Our target is the UPF0102 protein Solca_4112, from Bacteroidota: MATHNDLGKAGEQIAFDHLVKNGYAIIERNWRYQHSEVDLIAQKNNELIFIEVKTRTGNFFGFPEEFVTSRKEKLFGLAADEFIYRSAHTGECRFDIVSITFSTDGKSYQVHHIEDAFFPR

And here is our starting design, an 87-residue minibinder: MLSEKELIKLLNRLVGLIAELVPEPEVDKLSDEIVNAIDYKKQIEAFEKAKKLLENVETDKPEIKEAALKIVNILLKERKRQLKEEQ

Predicted starting complex, target first:
């Protein structure tokens, strides 16, 4: 029987597999800086992509998939700035959301990849 | 019965108010648990955690504490209603 932790971990792996399938090179998973965590950091076409992974069940009417709080946007931006500095990246960067929605019976899921989902700061 | 836009506005306001009362790491973890909850039950748990934190905080800003408690109770009521309808 899947628990909430199991579904969240499955969602992160599905997001990882989605990105690899679509030509992204995965740089980091669960990268932490101070009080924030970036779920996935990827690169494609000399662009760094910072990804928030969201996992939901199909009957959950929560906040929109693309929603992050203003505070989360700020924290993501600070983490991205630090990663860019440490990696000496000189290209563009992008902030995406990958949303995984499991069916209520758990037998299937859908992936919704939202590119340029938010702009920190 | 709250619209999507109203839920977003209330959550952003709640997070901002809590940030005036408690340390940033605690706010960041809590807001993340709320927004990234996998279902209603987990989101209700996160809001209940926020409510307990607000009830126990000592502050010289009682109006901010009162406003934050009012908002978290609105959100809890809405989420509990939705969970009940799911079942």
């Amino acid at each position: 029987m899947a628990t909430h932790n199991d579904l969240g971990k499955a969602g992160e792996q599905i997001a990882f597999d989605h990105l690899v399938k679509n030509g992204y090179a995965i740089i980091e998973r669960n990268w932490r800086y101070q009080h924030s965590e970036v779920d996935l950091i990827a690169q494609k076409n000399n662009e760094l992509i910072f990804i928030e992974v969201k996992t939901r069940t199909g009957n959950f009417f929560g906040f929109p998939e693309e929603f992050v709080t203003s505070r989360k946007e700020k924290l993501f931006g600070l983490a991205a700035d630090e990663f860019i500095y440490r990696s000496a990246h000189t290209g563009e960067c992008r902030f995406d959301i990958v949303s995984i929605t499991f069916s209520t019976d758990g037998k299937s899921y859908q992936v919704h990849h939202i590119e340029d989902a938010f702009f920190p700061r | 019965m709250l619209s999507e836009k109203e839920l977003i506005k209330l959550l952003n306001r709640l997070v901002g108010l809590i940030a005036e009362l408690v340390p940033e790491p605690e706010v960041d973890k809590l807001s993340d648990e709320i927004v990234n909850a996998i279902d209603y039950k987990k989101q209700i748990e996160a809001f209940e955690k926020a409510k307990k934190l607000l009830e126990n905080v000592e502050t010289d800003k009682p109006e901010i504490k009162e406003a934050a408690l009012k908002i978290v109770n609105i959100l809890l009521k809405e989420r509990k209603r939705q969970l009940k309808e799911e079942q």

Let's look at the site. The binder's first three helices meet an aromatic target loop carrying Phe60, Phe61, Phe63 and Phe67. Acidic residues on binder helix 2 face the target's Arg71 and Lys72, while binder Ile38, in a loop, lies against a target strand.

Every structure and binding effect here is a model prediction, not an experimental finding. Each mutant is built on the best binder so far, which we call the reference, and compared with it.

## Mutant 1: Ile8Leu/Pro25Glu/Val35Phe

With Ile8Leu/Pro25Glu/Val35Phe installed, we expect a far inferior binder. In the reference, binder Ile8 and Val35 both rest on target Phe67, and binder Pro25 touches target His35. The mutant cannot be placed reliably on the target. Crowding around Phe67 is plausible, but we cannot single out one mutation. We keep the starting design.

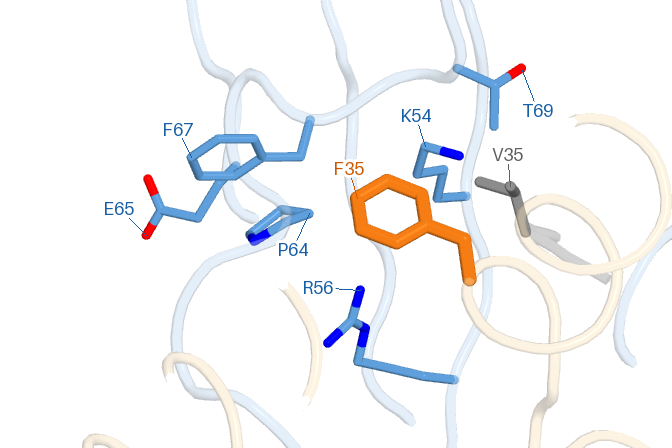
Val35Phe near target Pro64, Phe67 and Thr69, with the old side chain gray, the new one orange and target residues blue. Here and below, any dashes link polar atoms that lie close in one sampled model; some don't hold up in repeat predictions, and the text doesn't count them.

## Mutant 2: Val15Trp/Val35Glu/Gln43Val

The predicted consequence of Val15Trp/Val35Glu/Gln43Val is greatly weakened binding. The original residues touch target Arg71, Phe67 and Phe60, respectively, and no dependable complex emerges once they are replaced. Burying a charge against Phe67 could be costly, though either of the other mutations may also contribute.

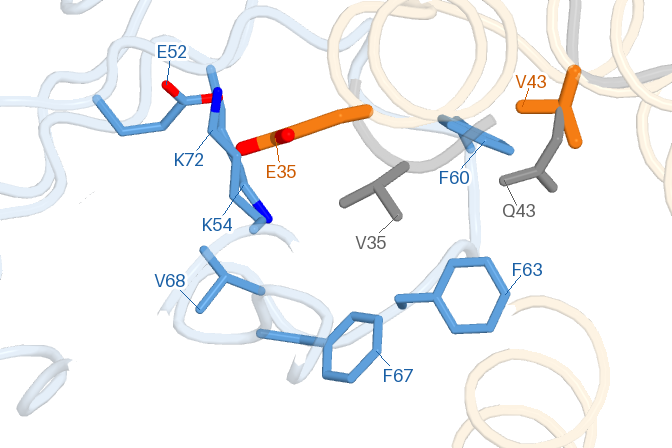
Val35Glu and Gln43Val, laid onto the reference pose, near target Phe60, Phe63 and Phe67.

## Mutant 3: Gly16Asp

The modeled complex suggests that Gly16Asp, versus the reference, tightens binding. Neither residue makes steady contact with the target. Elsewhere, binder Gln43 gains target Phe63 and binder Arg79 gains target Gly62, while binder Leu7 and Asp39 lose their contacts. Glycine is flexible and a poor helix former, so replacing it may steady helix 1. This mutant becomes the reference.

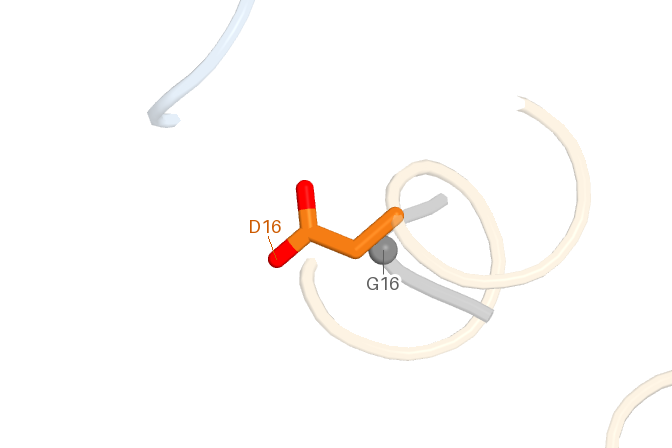
Gly16Asp, with no target residue close enough to be drawn.

## Mutant 4: Ile8Ser

Introducing Ile8Ser into the binder raises its predicted affinity. On helix 1, isoleucine touches target Pro64 and Phe67, whereas serine keeps only Phe67. Binder Glu4 also picks up target Gly62. Why would giving up hydrophobic contact help? Perhaps a smaller side chain lets the helix settle more comfortably against the target loop. We carry Ser8 forward.

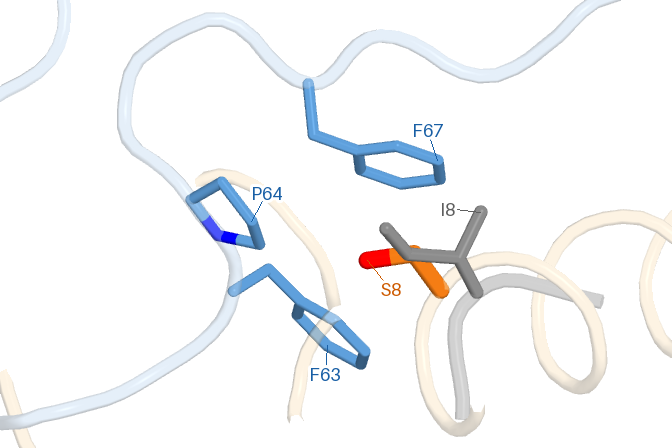
Ile8Ser beside target Phe63, Pro64 and Phe67.

## Mutant 5: Leu11Ala/Pro25Glu/Ser31Glu

With Leu11Ala/Pro25Glu/Ser31Glu installed, we expect a superior binder. On helix 2, Ser31 has no steady partner, but glutamate there hydrogen-bonds to target Thr69 and forms a salt bridge with target Arg71. Binder Ala11 keeps target Phe63 and gives up Phe67, and binder Glu25 only grazes target His35, where proline used to rest. Binder Glu24 shifts from Arg71 to His35, and binder Asp32 loses its salt bridge to target Lys72.

The new charge pair is an attractive explanation, although this comparison does not isolate it. All three mutations enter the reference.

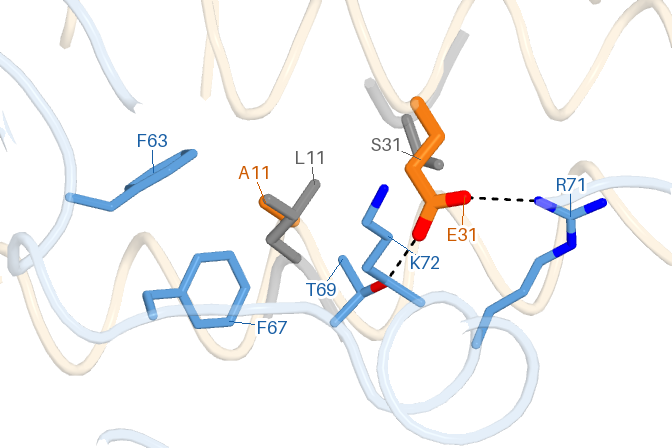
Leu11Ala and Ser31Glu with target Phe63, Phe67, Thr69 and Arg71.

## Mutant 6: Ser8Trp

For Ser8Trp, the computed consequence is much weaker binding. Serine fits against target Phe63 and Phe67, while tryptophan leaves the binder without a convincing placement. Taken together with the isoleucine comparison, this suggests there is little room beside those rings. Ser8 stays.

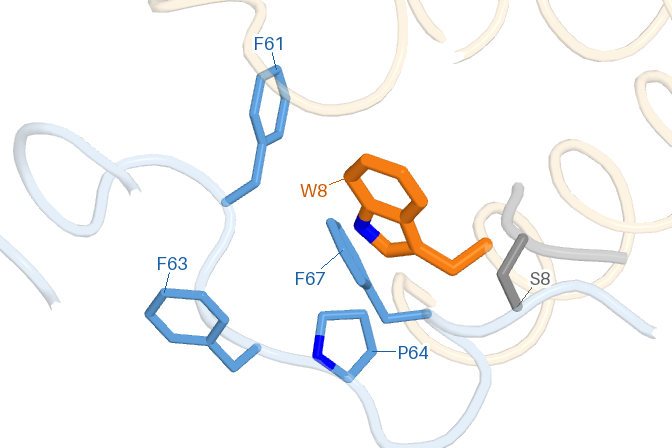
Ser8Trp among target Phe61, Phe63, Pro64 and Phe67.

## Mutant 7: Ser8Ile/Glu31Ser/Ile38Ser

Modeling suggests that Ser8Ile/Glu31Ser/Ile38Ser loosens binding sharply. Binder Ile8 regains target Pro64, but binder Ser31 gives up the bonds to target Thr69 and Arg71. In the reference, binder Ile38 nestles against the target's Leu7, Thr55, Arg56 and Thr57, with a backbone hydrogen bond to Thr57. Serine loses all this and merely brushes target Phe60 and Phe61. We may have removed an anchor, but we have also undone two earlier mutations, so the cost could be shared.

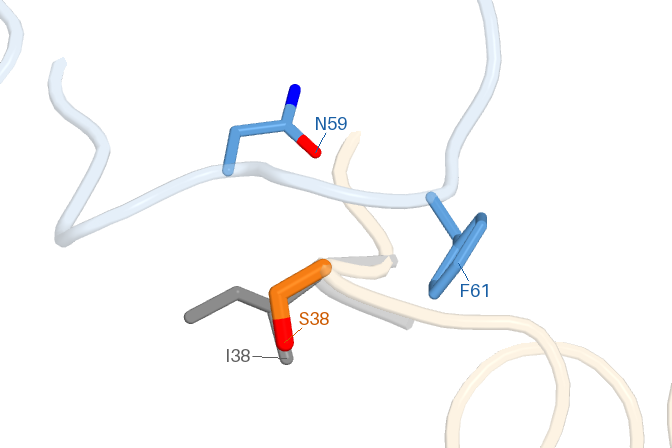
Ile38Ser near target Asn59 and Phe61, with the old binder laid onto the new pose.

## Mutant 8: Asn12Asp

Introducing Asn12Asp keeps the predicted affinity about the same. From helix 1, both residues touch target Phe67 and Thr69 and hydrogen-bond to the backbone of target Ser70, probably because their shapes are so similar. Aspartate adds a further hydrogen bond to Ser70 without a clear benefit, and the reference retains Asn12.

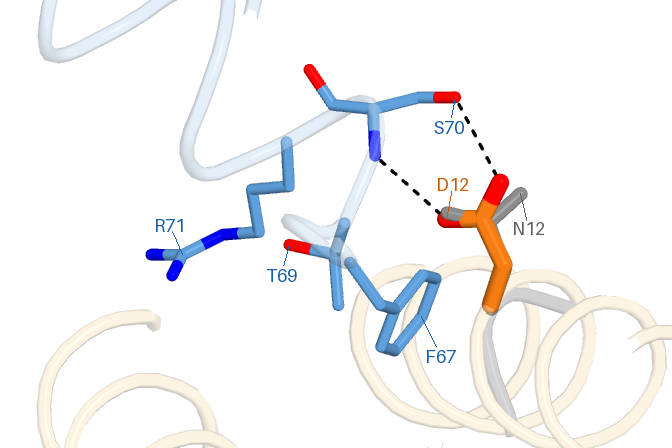
Asn12Asp beside target Phe67, Thr69, Ser70 and Arg71.

## Mutant 9: Val35Phe

With Val35Phe installed on its own, the binder is predicted to be far inferior. Valine, on helix 2, touches target Phe67. Phenylalanine reaches target Phe63 and Thr69 as well, while binder Glu31 stops packing against Thr69. So more contact need not mean a better fit: the ring may crowd its neighbors. We keep valine.

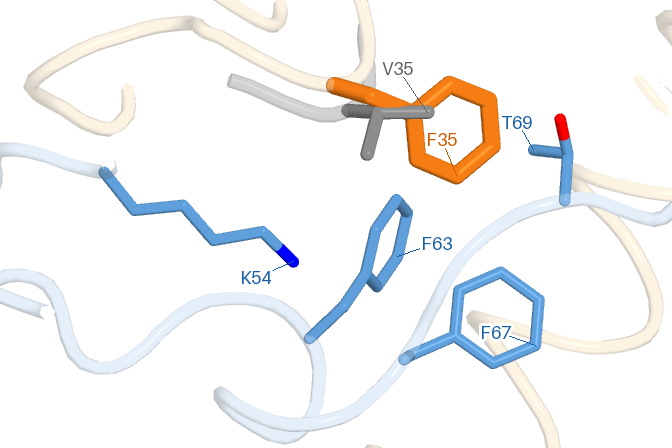
Val35Phe with target Lys54, Phe63, Phe67 and Thr69.

## Mutant 10: Leu7Phe

The expected consequence of binder Leu7Phe is greatly weakened binding. Both side chains reach from helix 1 to target Phe63. In the mutant, binder Gln43 loses that ring, and binder Arg79 gains a hydrogen bond to the backbone of target Gly62. The larger, stiffer side chain may disturb the packing around Phe63.

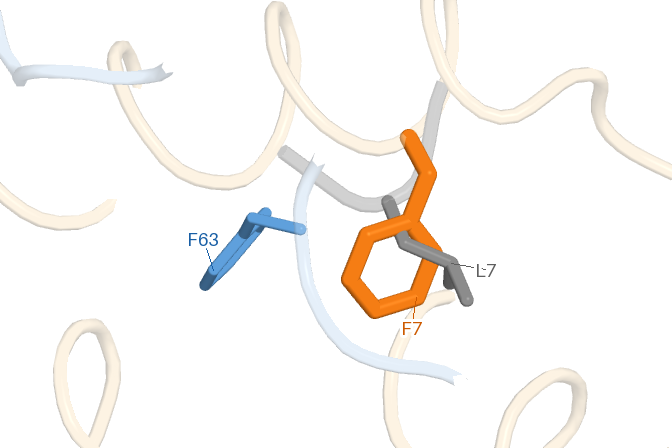
Binder Leu7Phe next to target Phe63.

## Mutant 11: Glu4Ser

The modeled complex suggests that Glu4Ser loosens binding considerably. Glutamate, early in helix 1, lies against target Gly62, while serine only skims target Phe63 and Glu66. Farther away, binder Val15 loses target Arg71, and binder Glu31 and Asp32 engage target Lys72. These distant changes hint that shortening this side chain alters how the whole binder sits.

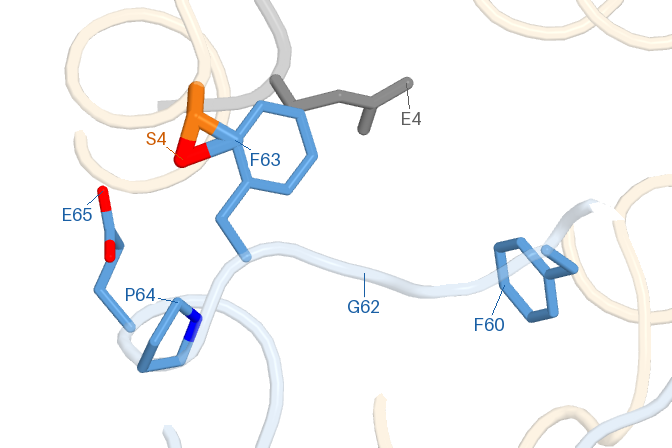
Glu4Ser near target Gly62, Phe63 and Pro64.

## Mutant 12: Ala11Lys/Glu24Arg/Asp28Ser

Introducing Ala11Lys/Glu24Arg/Asp28Ser lowers the predicted affinity steeply. In the reference, binder Ala11 touches target Phe63, binder Glu24 and Asp28 hydrogen-bond to target His35, and Asp28 pairs with target Arg71. The mutant has no trustworthy bound arrangement. Removing acids beside a basic residue and pushing lysine toward an aromatic ring could both hurt.

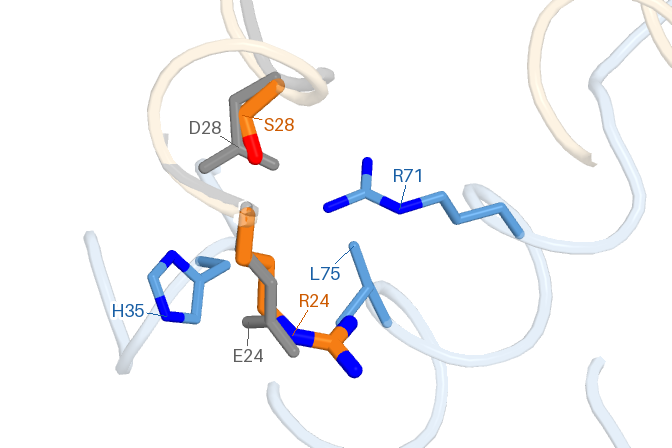
Asp28Ser and Glu24Arg, laid onto the reference pose, near target His35, Arg71 and Leu75.

## Mutant 13: Asp28Leu/Glu31Arg/Asn36Asp

With Asp28Leu/Glu31Arg/Asn36Asp installed, we expect a much poorer binder. Binder Asp28 and Glu31 both form salt bridges with target Arg71 in the reference, while binder Asn36 hardly reaches the target. The mutant's position is too uncertain for us to read contacts. Losing those bridges and adding a positive charge is a likely cause, though the mutations are not separated.

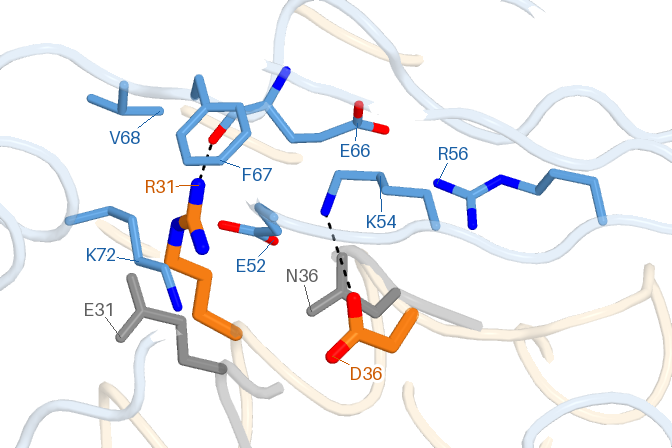
Glu31Arg and Asn36Asp with target Glu52, Lys54, Phe67 and Lys72.

## Mutant 14: Asn12Thr

For Asn12Thr, the predicted consequence is much weaker binding. Threonine preserves asparagine's contacts with target Phe67 and Thr69, and even the hydrogen bond to the Ser70 backbone, but binder Val35 loses Phe67. Unlike asparagine and aspartate, threonine branches right beside the backbone, which may strain the helix or its fit. The contacts alone hardly explain so large a drop.

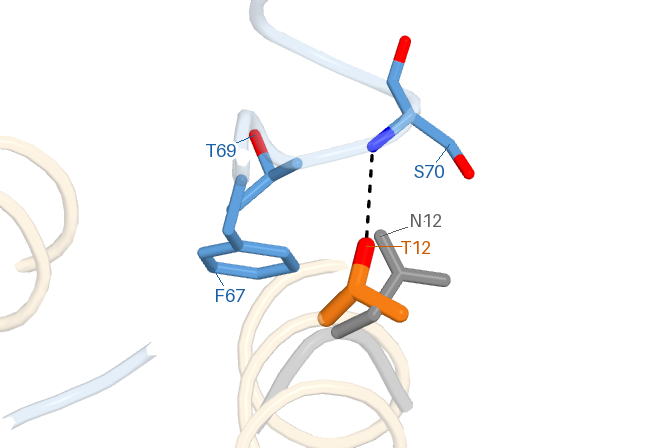
Asn12Thr beside target Phe67, Thr69 and Ser70.

## Mutant 15: Glu4Ala

Modeling suggests that Glu4Ala, versus the reference, greatly loosens binding. Alanine touches target Pro64 instead of Gly62, while binder Val35 loses target Phe67 and binder Ile38 loses target Arg56. Alanine favors helices, yet it fares poorly just as serine does, so glutamate's reach or charge probably matters here.

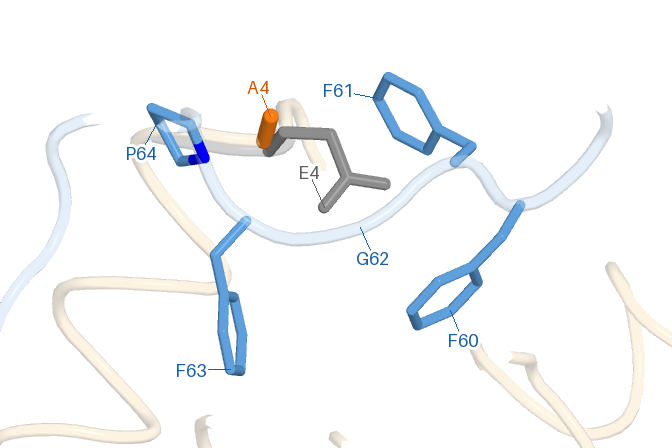
Glu4Ala along the target stretch from Phe60 to Pro64.

## Mutant 16: Val27Trp/Glu31Asp/Asn36Tyr

Introducing Val27Trp/Glu31Asp/Asn36Tyr lowers the computed affinity. Binder Trp27 leans on target Arg71, as valine does. Binder Asp31 keeps the Arg71 salt bridge but loses target Thr69, perhaps because it is shorter. Binder Tyr36 hydrogen-bonds to target Glu52 and lies against target Lys54 and Lys72, where asparagine offers little. Elsewhere, binder Asp32 pairs with Lys72, and binder Asp28 loses its hydrogen bond to target His35. The gains apparently do not cover the losses, and the reference stands.

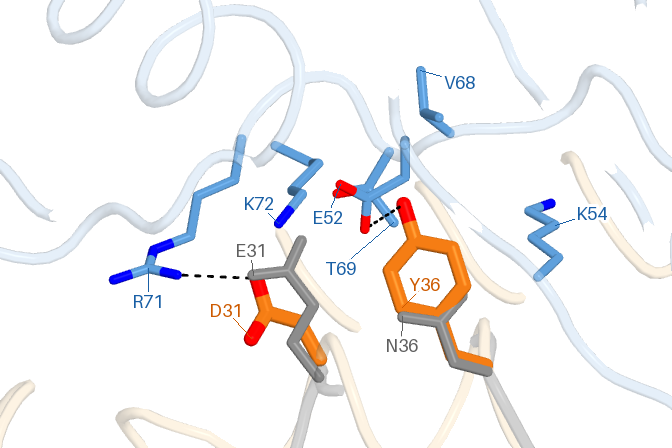
Asn36Tyr and Glu31Asp with target Glu52, Lys54, Thr69, Arg71 and Lys72.

## Mutant 17: Leu7Phe/Glu25Gln/Phe47Asn

With Leu7Phe/Glu25Gln/Phe47Asn installed, the binder is predicted to be far inferior. In the reference, binder Leu7 rests on target Phe63, binder Phe47 grazes that ring, and binder Glu25 grazes target His35. None of the replacements holds a steady contact. Binder Ser8 and Ala11 also lose Phe63, and binder Asn12 loses its bond to target Ser70. Leu7Phe is damaging alone and may be enough to explain this, though removing Phe47 from helix 3 could also unsettle the fold.

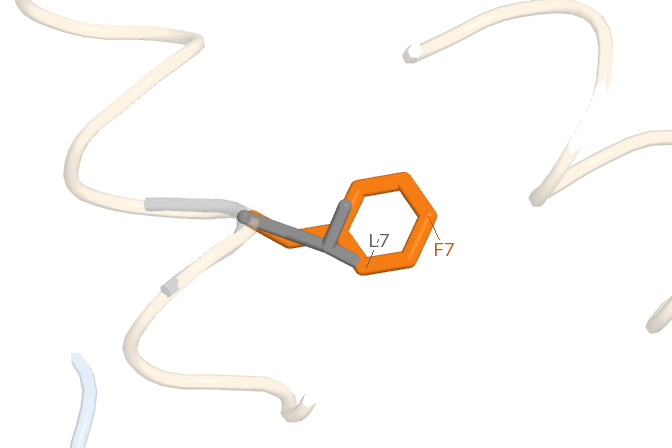
Leu7Phe, with the old binder laid onto the new pose and no target residue close enough to be drawn.

## What this target asks of a binder

The best design is mutant 5, which carries Ile8Ser/Leu11Ala/Gly16Asp/Pro25Glu/Ser31Glu. Its interface is modeled with confidence, and its predicted binding is far better than that of the start.

Here is its sequence: MLSEKELSKLANRLVDLIAELVPEEEVDKLEDEIVNAIDYKKQIEAFEKAKKLLENVETDKPEIKEAALKIVNILLKERKRQLKEEQ

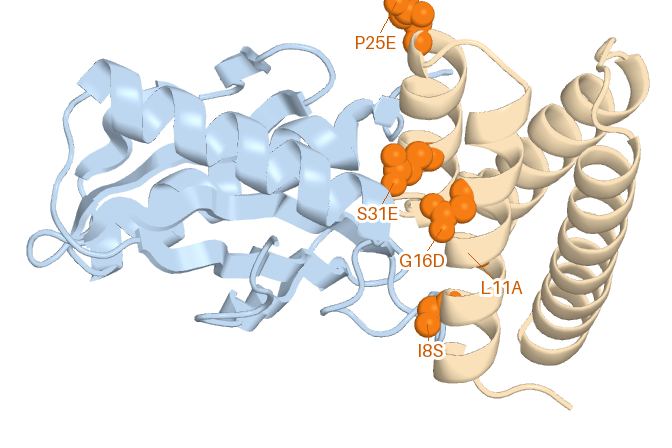
The whole final complex, with the target pale blue, the binder pale orange and side chains that differ from the start as orange spheres.

So what do the predictions favor? Against target Phe63 and Phe67, they favor modest side chains on the binder: leucine at 7, serine at 8, alanine at 11 and valine at 35. Along helix 1, they prefer glutamate at 4, asparagine or aspartate at 12 to meet target Ser70, and aspartate over glycine at 16, outside the contact surface.

Around target His35, Thr69 and Arg71, they favor an acidic face made of binder Glu24, Asp28 and Glu31, and against the target strand, the hydrophobic binder Ile38. Those preferences, like the one for Ala11, come from combined mutations and are less certain.

Finally, the predictions argue against aromatic bulk at binder positions 7, 8 and 35, short side chains at 4, threonine at 12, and probably positive charge facing target Arg71.